# Side-chain swaps in an antibody against the exodeoxyribonuclease 7 small subunit

The surface this antibody Fv covered was largely helical and rich in charge, with acidic and basic side chains surrounding a tyrosine, a leucine and a glutamine. It belonged to the small subunit of bacterial exodeoxyribonuclease 7.

Target sequence: MENINTSEKKINNLTFEEALKKLEENVLTLEKGDIGLDESIKIYEDGIKYSDYLLQRLDSAEKRIEELSAKNAEKDKQSFGVENLNI

Starting antibody: VH: QVQLQQPGAELVKPGASVKLSCKASGYGLGFRDINWVKQRPGQGLEWIGNIVPGDGDDNYNERFKSKATLTVDTSSSTAYMQLSSLTSDDSAVYYCARLPSRPHPESYWGQGTLVTVSA VL: EIVMTQAAPSVPVTPGESVSISCRSSKSLLDHLGDNQLYWFLQRPGQSPQLLIYRASNRASGVPDRFSGSGSGTAFTLRISRVEAEDVGVYYCLQNTVYPLTFGAGTKLELK

The two are predicted to dock like this:
């Protein structure tokens, strides 16, 4: 039976760098052409999954950065609004 | 291609918790996020949050951080949302969905689970 | 949080007519690649929402060409030419540029 795998163990958790490395390995394996069709399909399908993950992580990171930028802009407005603005 | 399967209804009592399931068919959950969306009867759509299978990365709408907990079980290809401390305001249809985004313009939705909180 | 505003809660239409549905955002939805992260959905009675338009102006697979999207930045329009009975339902806009994701309140298309 599988070990108790809590969020702390990170089994099945890929980092961005690990997923990128696995995608690169899959591409190289397909380019060699030394494997059968069924195996090639599996490697291709896995490559699609890694690509989807990498793109998802980049998109999520951008949306978080934009959220943080909005919060900082609101804090700056509050500080600026407390200080008098003369023009 | 991918279908998201949700149970049709849940009847729960105020103060209880419920865990809603969202099972992916076809190629499973993969690594793209699953989003959860609330729709009260006769009302619009409200984004609750998302979770990425595999690494469990999640983002919550601040309005739901104390209400909802998102998890995934990759071995069963199922995403879950637990709703806690239920009140009548939580009575709604809850959808799981893949929402369109920059890298993935496709979208597919489960059929939704009607949660009814009844005293 | 970006507020999405659909000013018209309902729009009556006669079949065969054209109609436009508006959506405005409180901040620009234009991303660094020049794309607007604005999406249109139709929810027919008793059904889950269905994607119609992605990135403001692109029809999703299988969506008839009588549906079109336009606009940029903070103002967007969904146009339906030659409305058919199957087009009735509630239309929602969604922004996906920043967390949290937000929907407009919806615009119900009704037959006269």
């Amino acid at each position: 039976m599988e070990n108790i795998n809590t969020s702390e163990k990170k089994i099945n958790n890929l980092t961005f760098e690990e997923a990128l490395k696995k995608l690169e390995e899959n591409v190289l394996t397909l380019e060699k052409g030394d494997i059968g069709l069924d195996e090639s399909i599996k490697i291709y399908e896995d490559g699609i999954k890694y690509s989807d993950y990498l793109l998802q992580r980049l998109d999520s990171a951008e949306k978080r950065i934009e959220e943080l930028s909005a919060k900082n802009a609101e804090k700056d407005k509050q500080s600026f609004g407390v200080e008098n603005l003369n023009i | 291609q991918v279908q998201l399967q949700q149970p049709g209804a849940e009847l729960v009592k105020p103060g209880a918790s419920v865990k809603l399931s969202c099972k992916a068919s076809g190629y499973g959950l993969g690594f793209r996020d699953i989003n959860w969306v609330k729709q009260r009867p006769g009302q619009g759509l409200e984004w609750i949050g998302n979770i990425v299978p595999g690494d469990g990365d999640d983002n919550y709408n601040e309005r739901f951080k104390s209400k909802a907990t998102l998890t995934v079980d990759t071995s069963s290809s199922t995403a879950y949302m637990q709703l806690s401390s239920l009140t009548s305001d939580d009575s709604a249809v809850y959808y799981c969905a893949r929402l369109p985004s920059r890298p993935h313009p496709e979208s597919y939705w489960g059929q939704g689970t009607l949660v009814t909180v009844s005293a | 949080e970006i507020v999405m505003t659909q000013a018209a809660p309902s729009v009556p239409v006669t079949p065969g007519e054209s109609v436009s549905i508006s959506c405005r955002s409180s901040k620009s939805l234009l991303d660094h690649l020049g794309d607007n992260q604005l999406y249109w959905f139709l929810q027919r009675p008793g059904q889950s929402p269905q994607l119609l338009i992605y990135r403001a102006s692109n029809r999703a697979s299988g969506v008839p060409d009588r549906f079109s999207g336009s606009g940029s930045g903070t103002a967007f329009t969904l146009r339906i030419s030659r409305v058919e009975a199957e087009d009735v339902g509630v239309y929602y806009c969604l922004q996906n540029t920043v967390y949290p994701l937000t929907f407009g309140a919806g615009t119900k298309l009704e037959l006269k």

All structures and binding effects described here were predicted, not measured. Residues are numbered sequentially along each chain, without an antibody numbering scheme.

At the start, the heavy-chain loops lay mainly along target K49 to R64, and the light-chain loops along target S60 to E67. Each candidate was built on the best design so far, the incumbent, and compared with it.

## Heavy-chain F31->L

Heavy-chain F31->L rendered the antibody a more potent binder in the prediction. In CDR-H1, the phenylalanine had rested against target L14, K49, Y50 and Y53. The leucine kept only Y53 of these, but the pose shifted and its backbone formed a hydrogen bond to target Q56. Heavy-chain G54 lost its backbone bond to target N13. The smaller side chain may have let the loop settle more comfortably despite the lost contacts. This candidate became the incumbent.

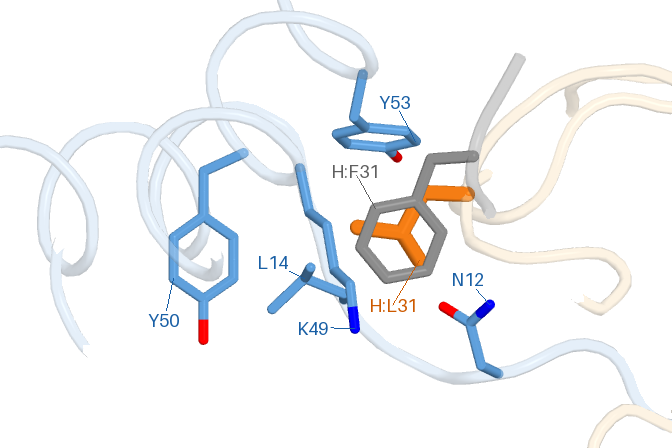
Heavy-chain F31->L near target L14, K49, Y50 and Y53, with the old side chain gray, the new one orange and target residues blue. These views use one predicted model apiece and draw its polar contacts as dashes; only those that persist from model to model count as bonds in the text.

## Heavy-chain D57->L and light-chain V98->Q

Applied to the incumbent, heavy-chain D57->L and light-chain V98->Q favored predicted binding. The CDR-H2 aspartate gave up a salt bridge with target R57, leaving a leucine that only grazed target R64. In CDR-L3, glutamine lay against target E66 and E67, as valine had. A polar amide may suit those acidic neighbors better, but the contacts did not clearly explain the gain. Both swaps were carried forward.

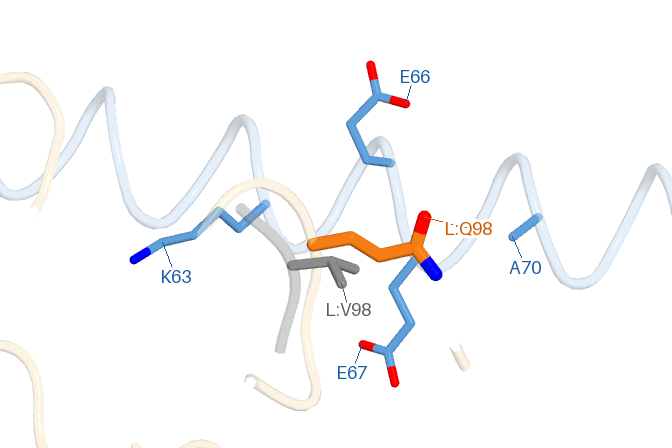
Light-chain V98->Q beside target K63, E66, E67 and A70.

## Heavy-chain R32->Y, G56->A and L57->D

For heavy-chain R32->Y, G56->A and L57->D together, the computed verdict was beneficial. Tyrosine replaced the arginine's salt bridge to target D52 with a hydrogen bond and packing. The alanine, like the glycine, made no lasting contact, while the restored aspartate formed a backbone hydrogen bond to target R64. Nearby, heavy-chain G54 gained a backbone bond to target R57, and heavy-chain D55 a salt bridge with target R64. The credit could not be divided, and all three swaps entered the incumbent.

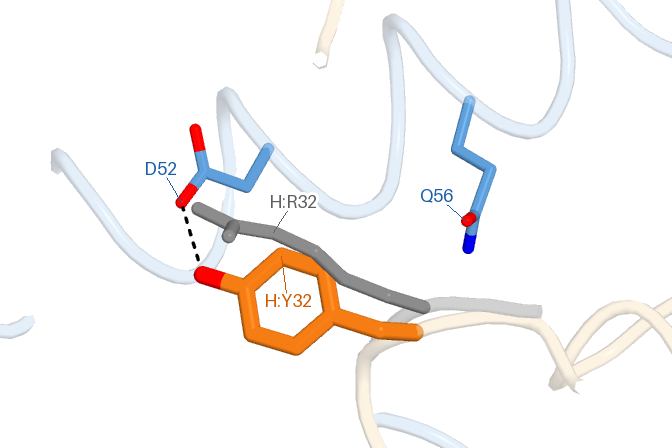
Heavy-chain R32->Y beside target D52 and Q56.

## Heavy-chain L31->H

The heavy-chain L31->H variant seemed, as modelled, to bind less strongly than the incumbent. By now the leucine sat against target E8, I11 and K49. Histidine retained K49 and the backbone bond to target Q56 but let go of E8 and I11. A polar ring was probably a poorer partner for the target's isoleucine, and leucine stayed.

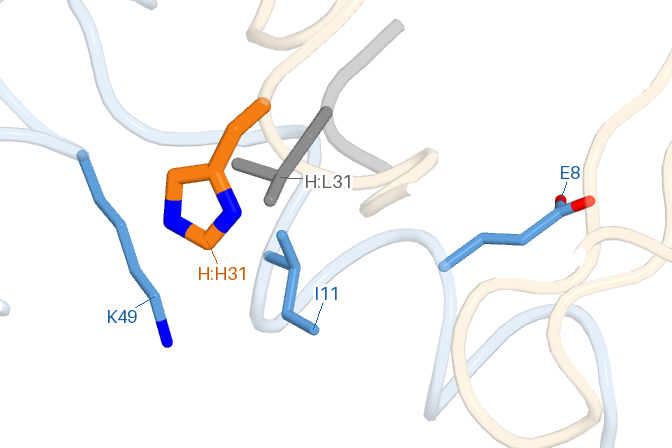
Heavy-chain L31->H among target E8, I11 and K49.

## Heavy-chain H104->F

Adding heavy-chain H104->F was expected to make binding tighter. In CDR-H3, histidine had leaned on target D52 alone, whereas phenylalanine also reached target L55 and Q56. Its larger, nonpolar ring plausibly covered this turn of helix better. Elsewhere, heavy-chain P53 gained packing with target Y53 and heavy-chain G54 a backbone bond to target N12, although heavy-chain L31 lost its bond to target Q56. The swap was kept.

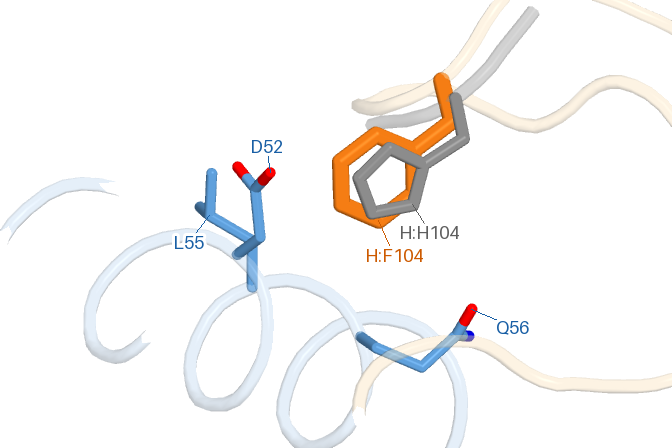
Heavy-chain H104->F with target D52, L55 and Q56.

## Heavy-chain D33->H and F104->Y

Heavy-chain D33->H and F104->Y rendered the antibody far less potent in predicted binding. Histidine still touched target Q56, but bonded to it through the side chain instead of the backbone. Tyrosine added hydrogen bonds to target D52 and lost the ring's contact with target L55, while heavy-chain Y32, V52 and P53 each lost packing. New polar bonds must repay the cost of shedding water, and these may not have done so. Neither swap was retained.

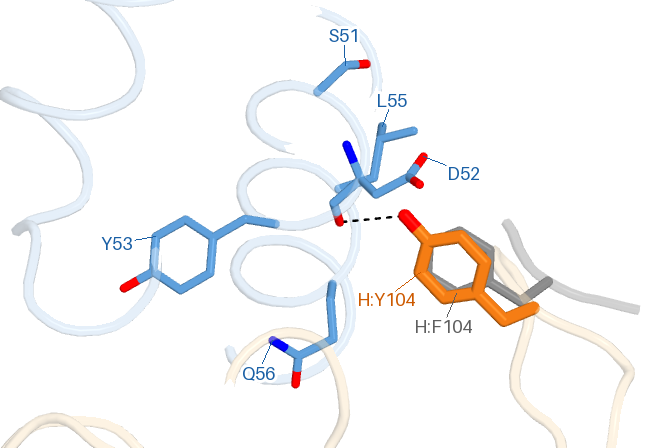
Heavy-chain F104->Y near target D52, L55 and Q56.

## Heavy-chain Y32->L and S101->G, light-chain Y99->P

Applied together, heavy-chain Y32->L and S101->G and light-chain Y99->P strongly disfavored modelled binding. No reliable pose emerged, so the new contacts were unknown. Previously, heavy-chain Y32 had bonded to target D52, heavy-chain S101 had brushed target D59, and light-chain Y99 had spanned target S60, K63, R64 and E67. Proline lacks both an aromatic ring and a backbone NH, so it may have disrupted CDR-L3, though any of the swaps could have contributed. The incumbent stood.

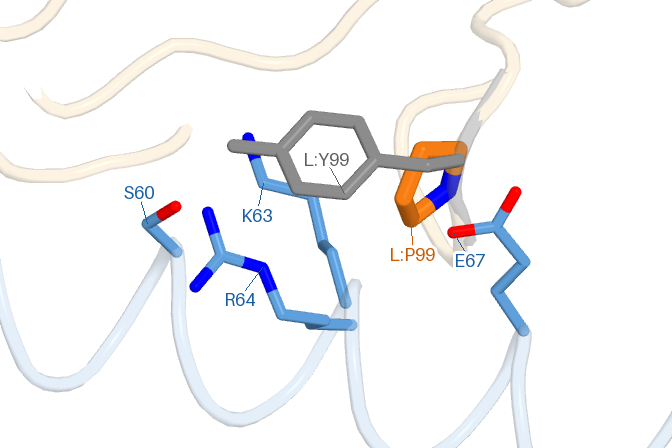
Light-chain Y99->P, laid onto the earlier design's pose, with target S60, K63, R64 and E67.

## Heavy-chain D33->G and P53->A

The predicted verdict on heavy-chain D33->G with P53->A was detrimental. Glycine lost the aspartate's packing and backbone bond with target Q56. Alanine kept the proline's contact with target Y53 but also released Q56. Heavy-chain L31 regained contacts with both of those target residues, apparently without making up the difference. Both swaps may also have loosened their loops, and both were dropped.

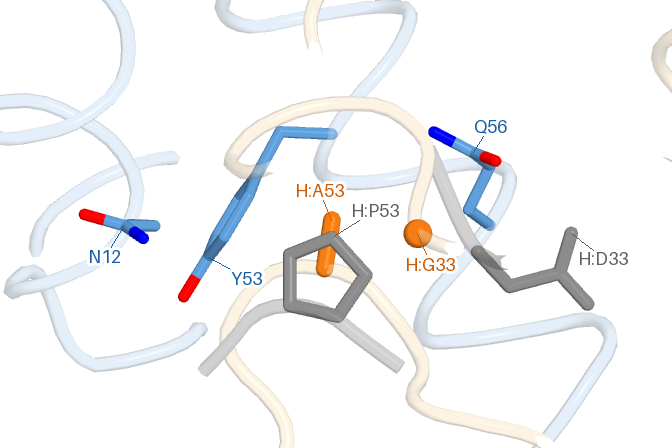
Heavy-chain P53->A and D33->G near target N12, Y53 and Q56.

## Heavy-chain P53->N

In the prediction, the heavy-chain P53->N variant appeared to bind far less strongly than the incumbent. Proline had nestled against target Y53 and Q56. Asparagine instead hydrogen-bonded to target Y53 and the backbone of target L14, and touched target R57. Meanwhile, heavy-chain L31 lost its hold on target E8, I11 and K49, with heavy-chain L29 taking over part of that patch. The rigid proline, which stayed, probably helped position the neighboring loop as well as its own.

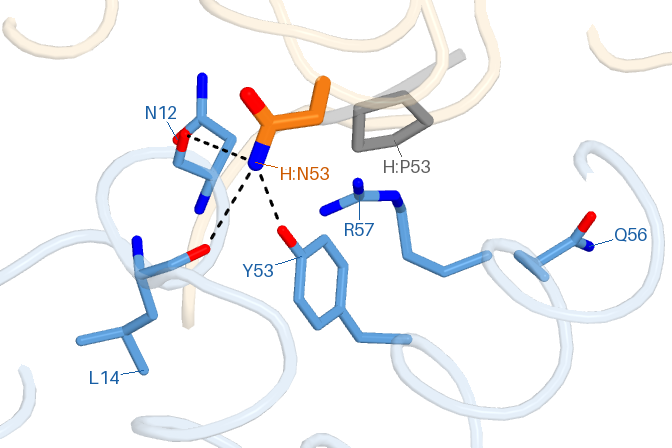
Heavy-chain P53->N among target L14, Y53, Q56 and R57.

## Heavy-chain N59->E, R102->Y and P103->N

Adding heavy-chain N59->E, R102->Y and P103->N was predicted to make binding much weaker. In the incumbent, the asparagine had bonded to target R64, the arginine had paired with target E62, and the proline had covered target L55 and D59. The variant could not be placed with confidence. Losing a complementary charge and a rigid residue from CDR-H3 was a plausible cause, but no swap was tested alone and none was kept.

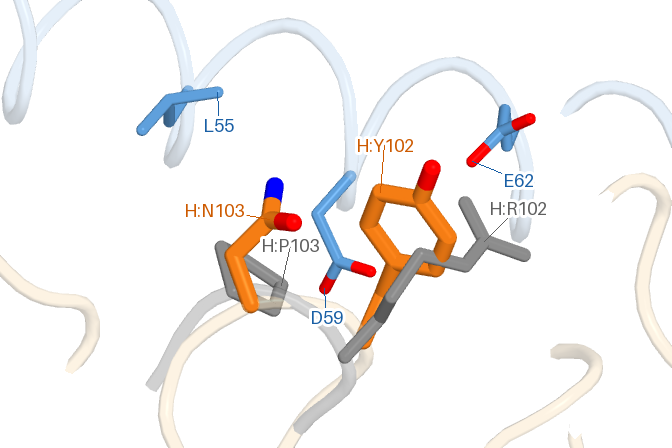
Heavy-chain P103->N and R102->Y, laid onto the earlier design's pose, with target L55, D59 and E62.

## Heavy-chain Y32->F and G54->A

Heavy-chain Y32->F and G54->A left the antibody a far less potent binder, as computed. Without the hydroxyl, phenylalanine lost the hydrogen bond and packing with target D52 and merely skimmed target Q56. Alanine touched target Y53 but lacked the glycine's backbone bonds to target N12 and R57, perhaps because those needed a turn that glycine adopts more easily. Either loss could have mattered, and the candidate was set aside.

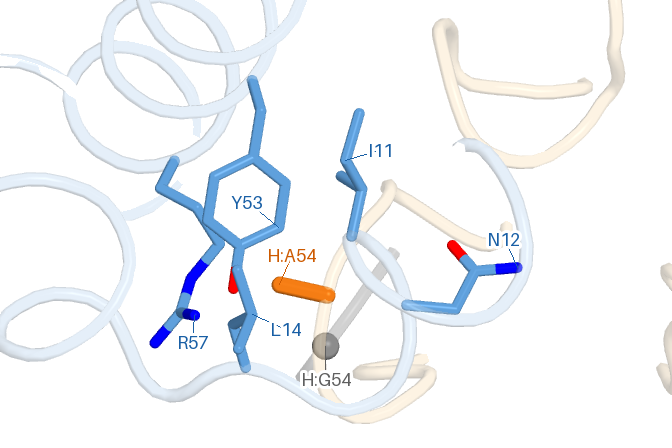
Heavy-chain G54->A near target N12, Y53 and R57.

## Heavy-chain Y32->R and P53->Y, light-chain Y99->N

Applied to the incumbent, heavy-chain Y32->R and P53->Y with light-chain Y99->N sharply disfavored predicted binding. Arginine recovered its salt bridge with target D52. However, the tyrosine replacing proline left target Y53 and Q56 and scarcely reached target N12. The short light-chain asparagine made only glancing contact with target K63 and E67. The lost packing likely outweighed the restored charge pair, and the incumbent remained.

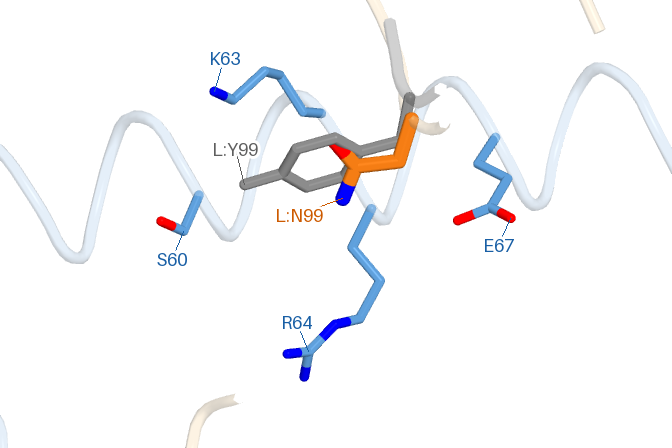
Light-chain Y99->N with target S60, K63, R64 and E67.

## Heavy-chain F104->G and light-chain Y99->I

For heavy-chain F104->G with light-chain Y99->I, the computed verdict was severely detrimental. Glycine left nothing to take the ring's place against target D52, L55 and Q56. Isoleucine still met target K63, R64 and E67, but lost target S60 and the backbone bond with K63. Heavy-chain D33 also disengaged from target Q56. Removing both rings presumably weakened separate anchor points at once, and neither swap went forward.

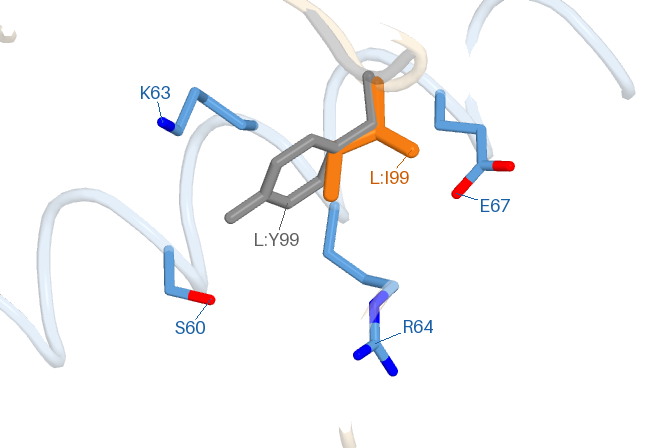
Light-chain Y99->I beside target S60, K63, R64 and E67.

## Light-chain N96->W

The light-chain N96->W variant seemed, by prediction, to bind much less strongly than the incumbent. This CDR-L3 asparagine had hydrogen-bonded to target K63 and rested against it. With tryptophan there was no trustworthy pose to inspect. The bulky indole probably did not fit, and it lacked the amide oxygen that can accept a bond from lysine. Asparagine stayed.

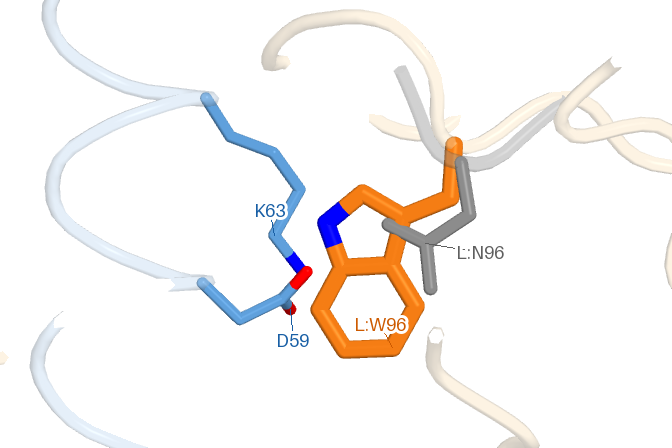
Light-chain N96->W, laid onto the earlier design's pose, with target D59 and K63.

## Heavy-chain L31->I and D57->E, light-chain Y99->F

Adding heavy-chain L31->I and D57->E and light-chain Y99->F was expected to leave binding about the same. Isoleucine kept target I11 and K49, exchanging target E8 for D52 and Y53. The longer glutamate formed a salt bridge with target R64, which the aspartate by then hardly reached. Phenylalanine lost the hydrogen bond to target S60 but preserved the tyrosine's packing and backbone bond. This suggested that the ring mattered more than its hydroxyl, although gains and losses could have cancelled. The incumbent was retained.

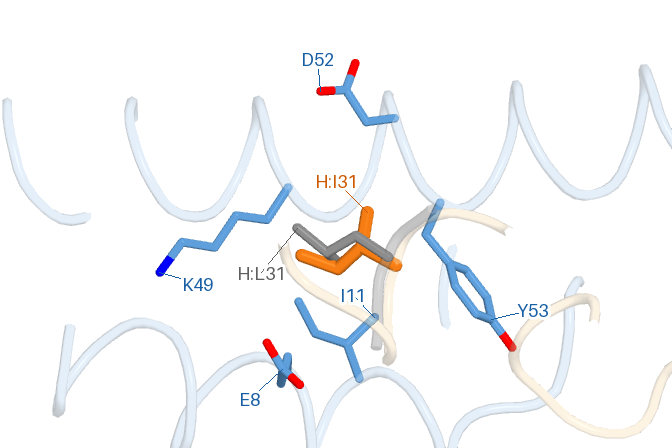
Heavy-chain L31->I among target E8, I11, K49, D52 and Y53.

## The resulting design

The best design overall was the candidate that introduced heavy-chain H104->F. It also carried heavy-chain F31->L, R32->Y and G56->A and light-chain V98->Q. It was predicted to bind far better than the start, with a confidently modelled interface.

Final antibody: VH: QVQLQQPGAELVKPGASVKLSCKASGYGLGLYDINWVKQRPGQGLEWIGNIVPGDADDNYNERFKSKATLTVDTSSSTAYMQLSSLTSDDSAVYYCARLPSRPFPESYWGQGTLVTVSA VL: EIVMTQAAPSVPVTPGESVSISCRSSKSLLDHLGDNQLYWFLQRPGQSPQLLIYRASNRASGVPDRFSGSGSGTAFTLRISRVEAEDVGVYYCLQNTQYPLTFGAGTKLELK

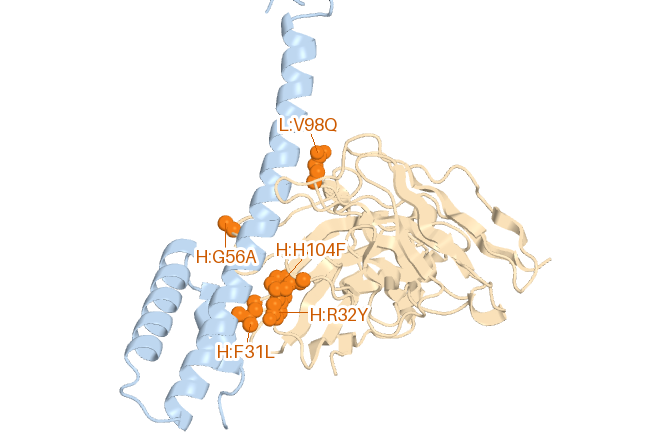
The whole final complex, with the target pale blue, the antibody pale orange and side chains that differ from the start as orange spheres.

## What this target wants from a binder

The predictions favored close packing, even on this charged surface. That meant an aliphatic side chain at heavy-chain 31 near target I11 and K49, phenylalanine at heavy-chain 104 over target L55, and an aromatic ring at light-chain 99 along target S60 to E67. They also favored proline at heavy-chain 53 and a compact asparagine at light-chain 96, facing target K63.

On the weaker evidence of combined swaps, they favored heavy-chain Y32 against target D52, heavy-chain D33 against target Q56, and light-chain Q98 beside target E66 and E67, along with keeping heavy-chain G54, N59, R102 and P103.

They disfavored histidine at heavy-chain 31, tryptophan at light-chain 96, and variants that removed the contacting prolines or the rings at heavy-chain 104 and light-chain 99. New hydrogen bonds or salt bridges were no dependable substitute for that packing.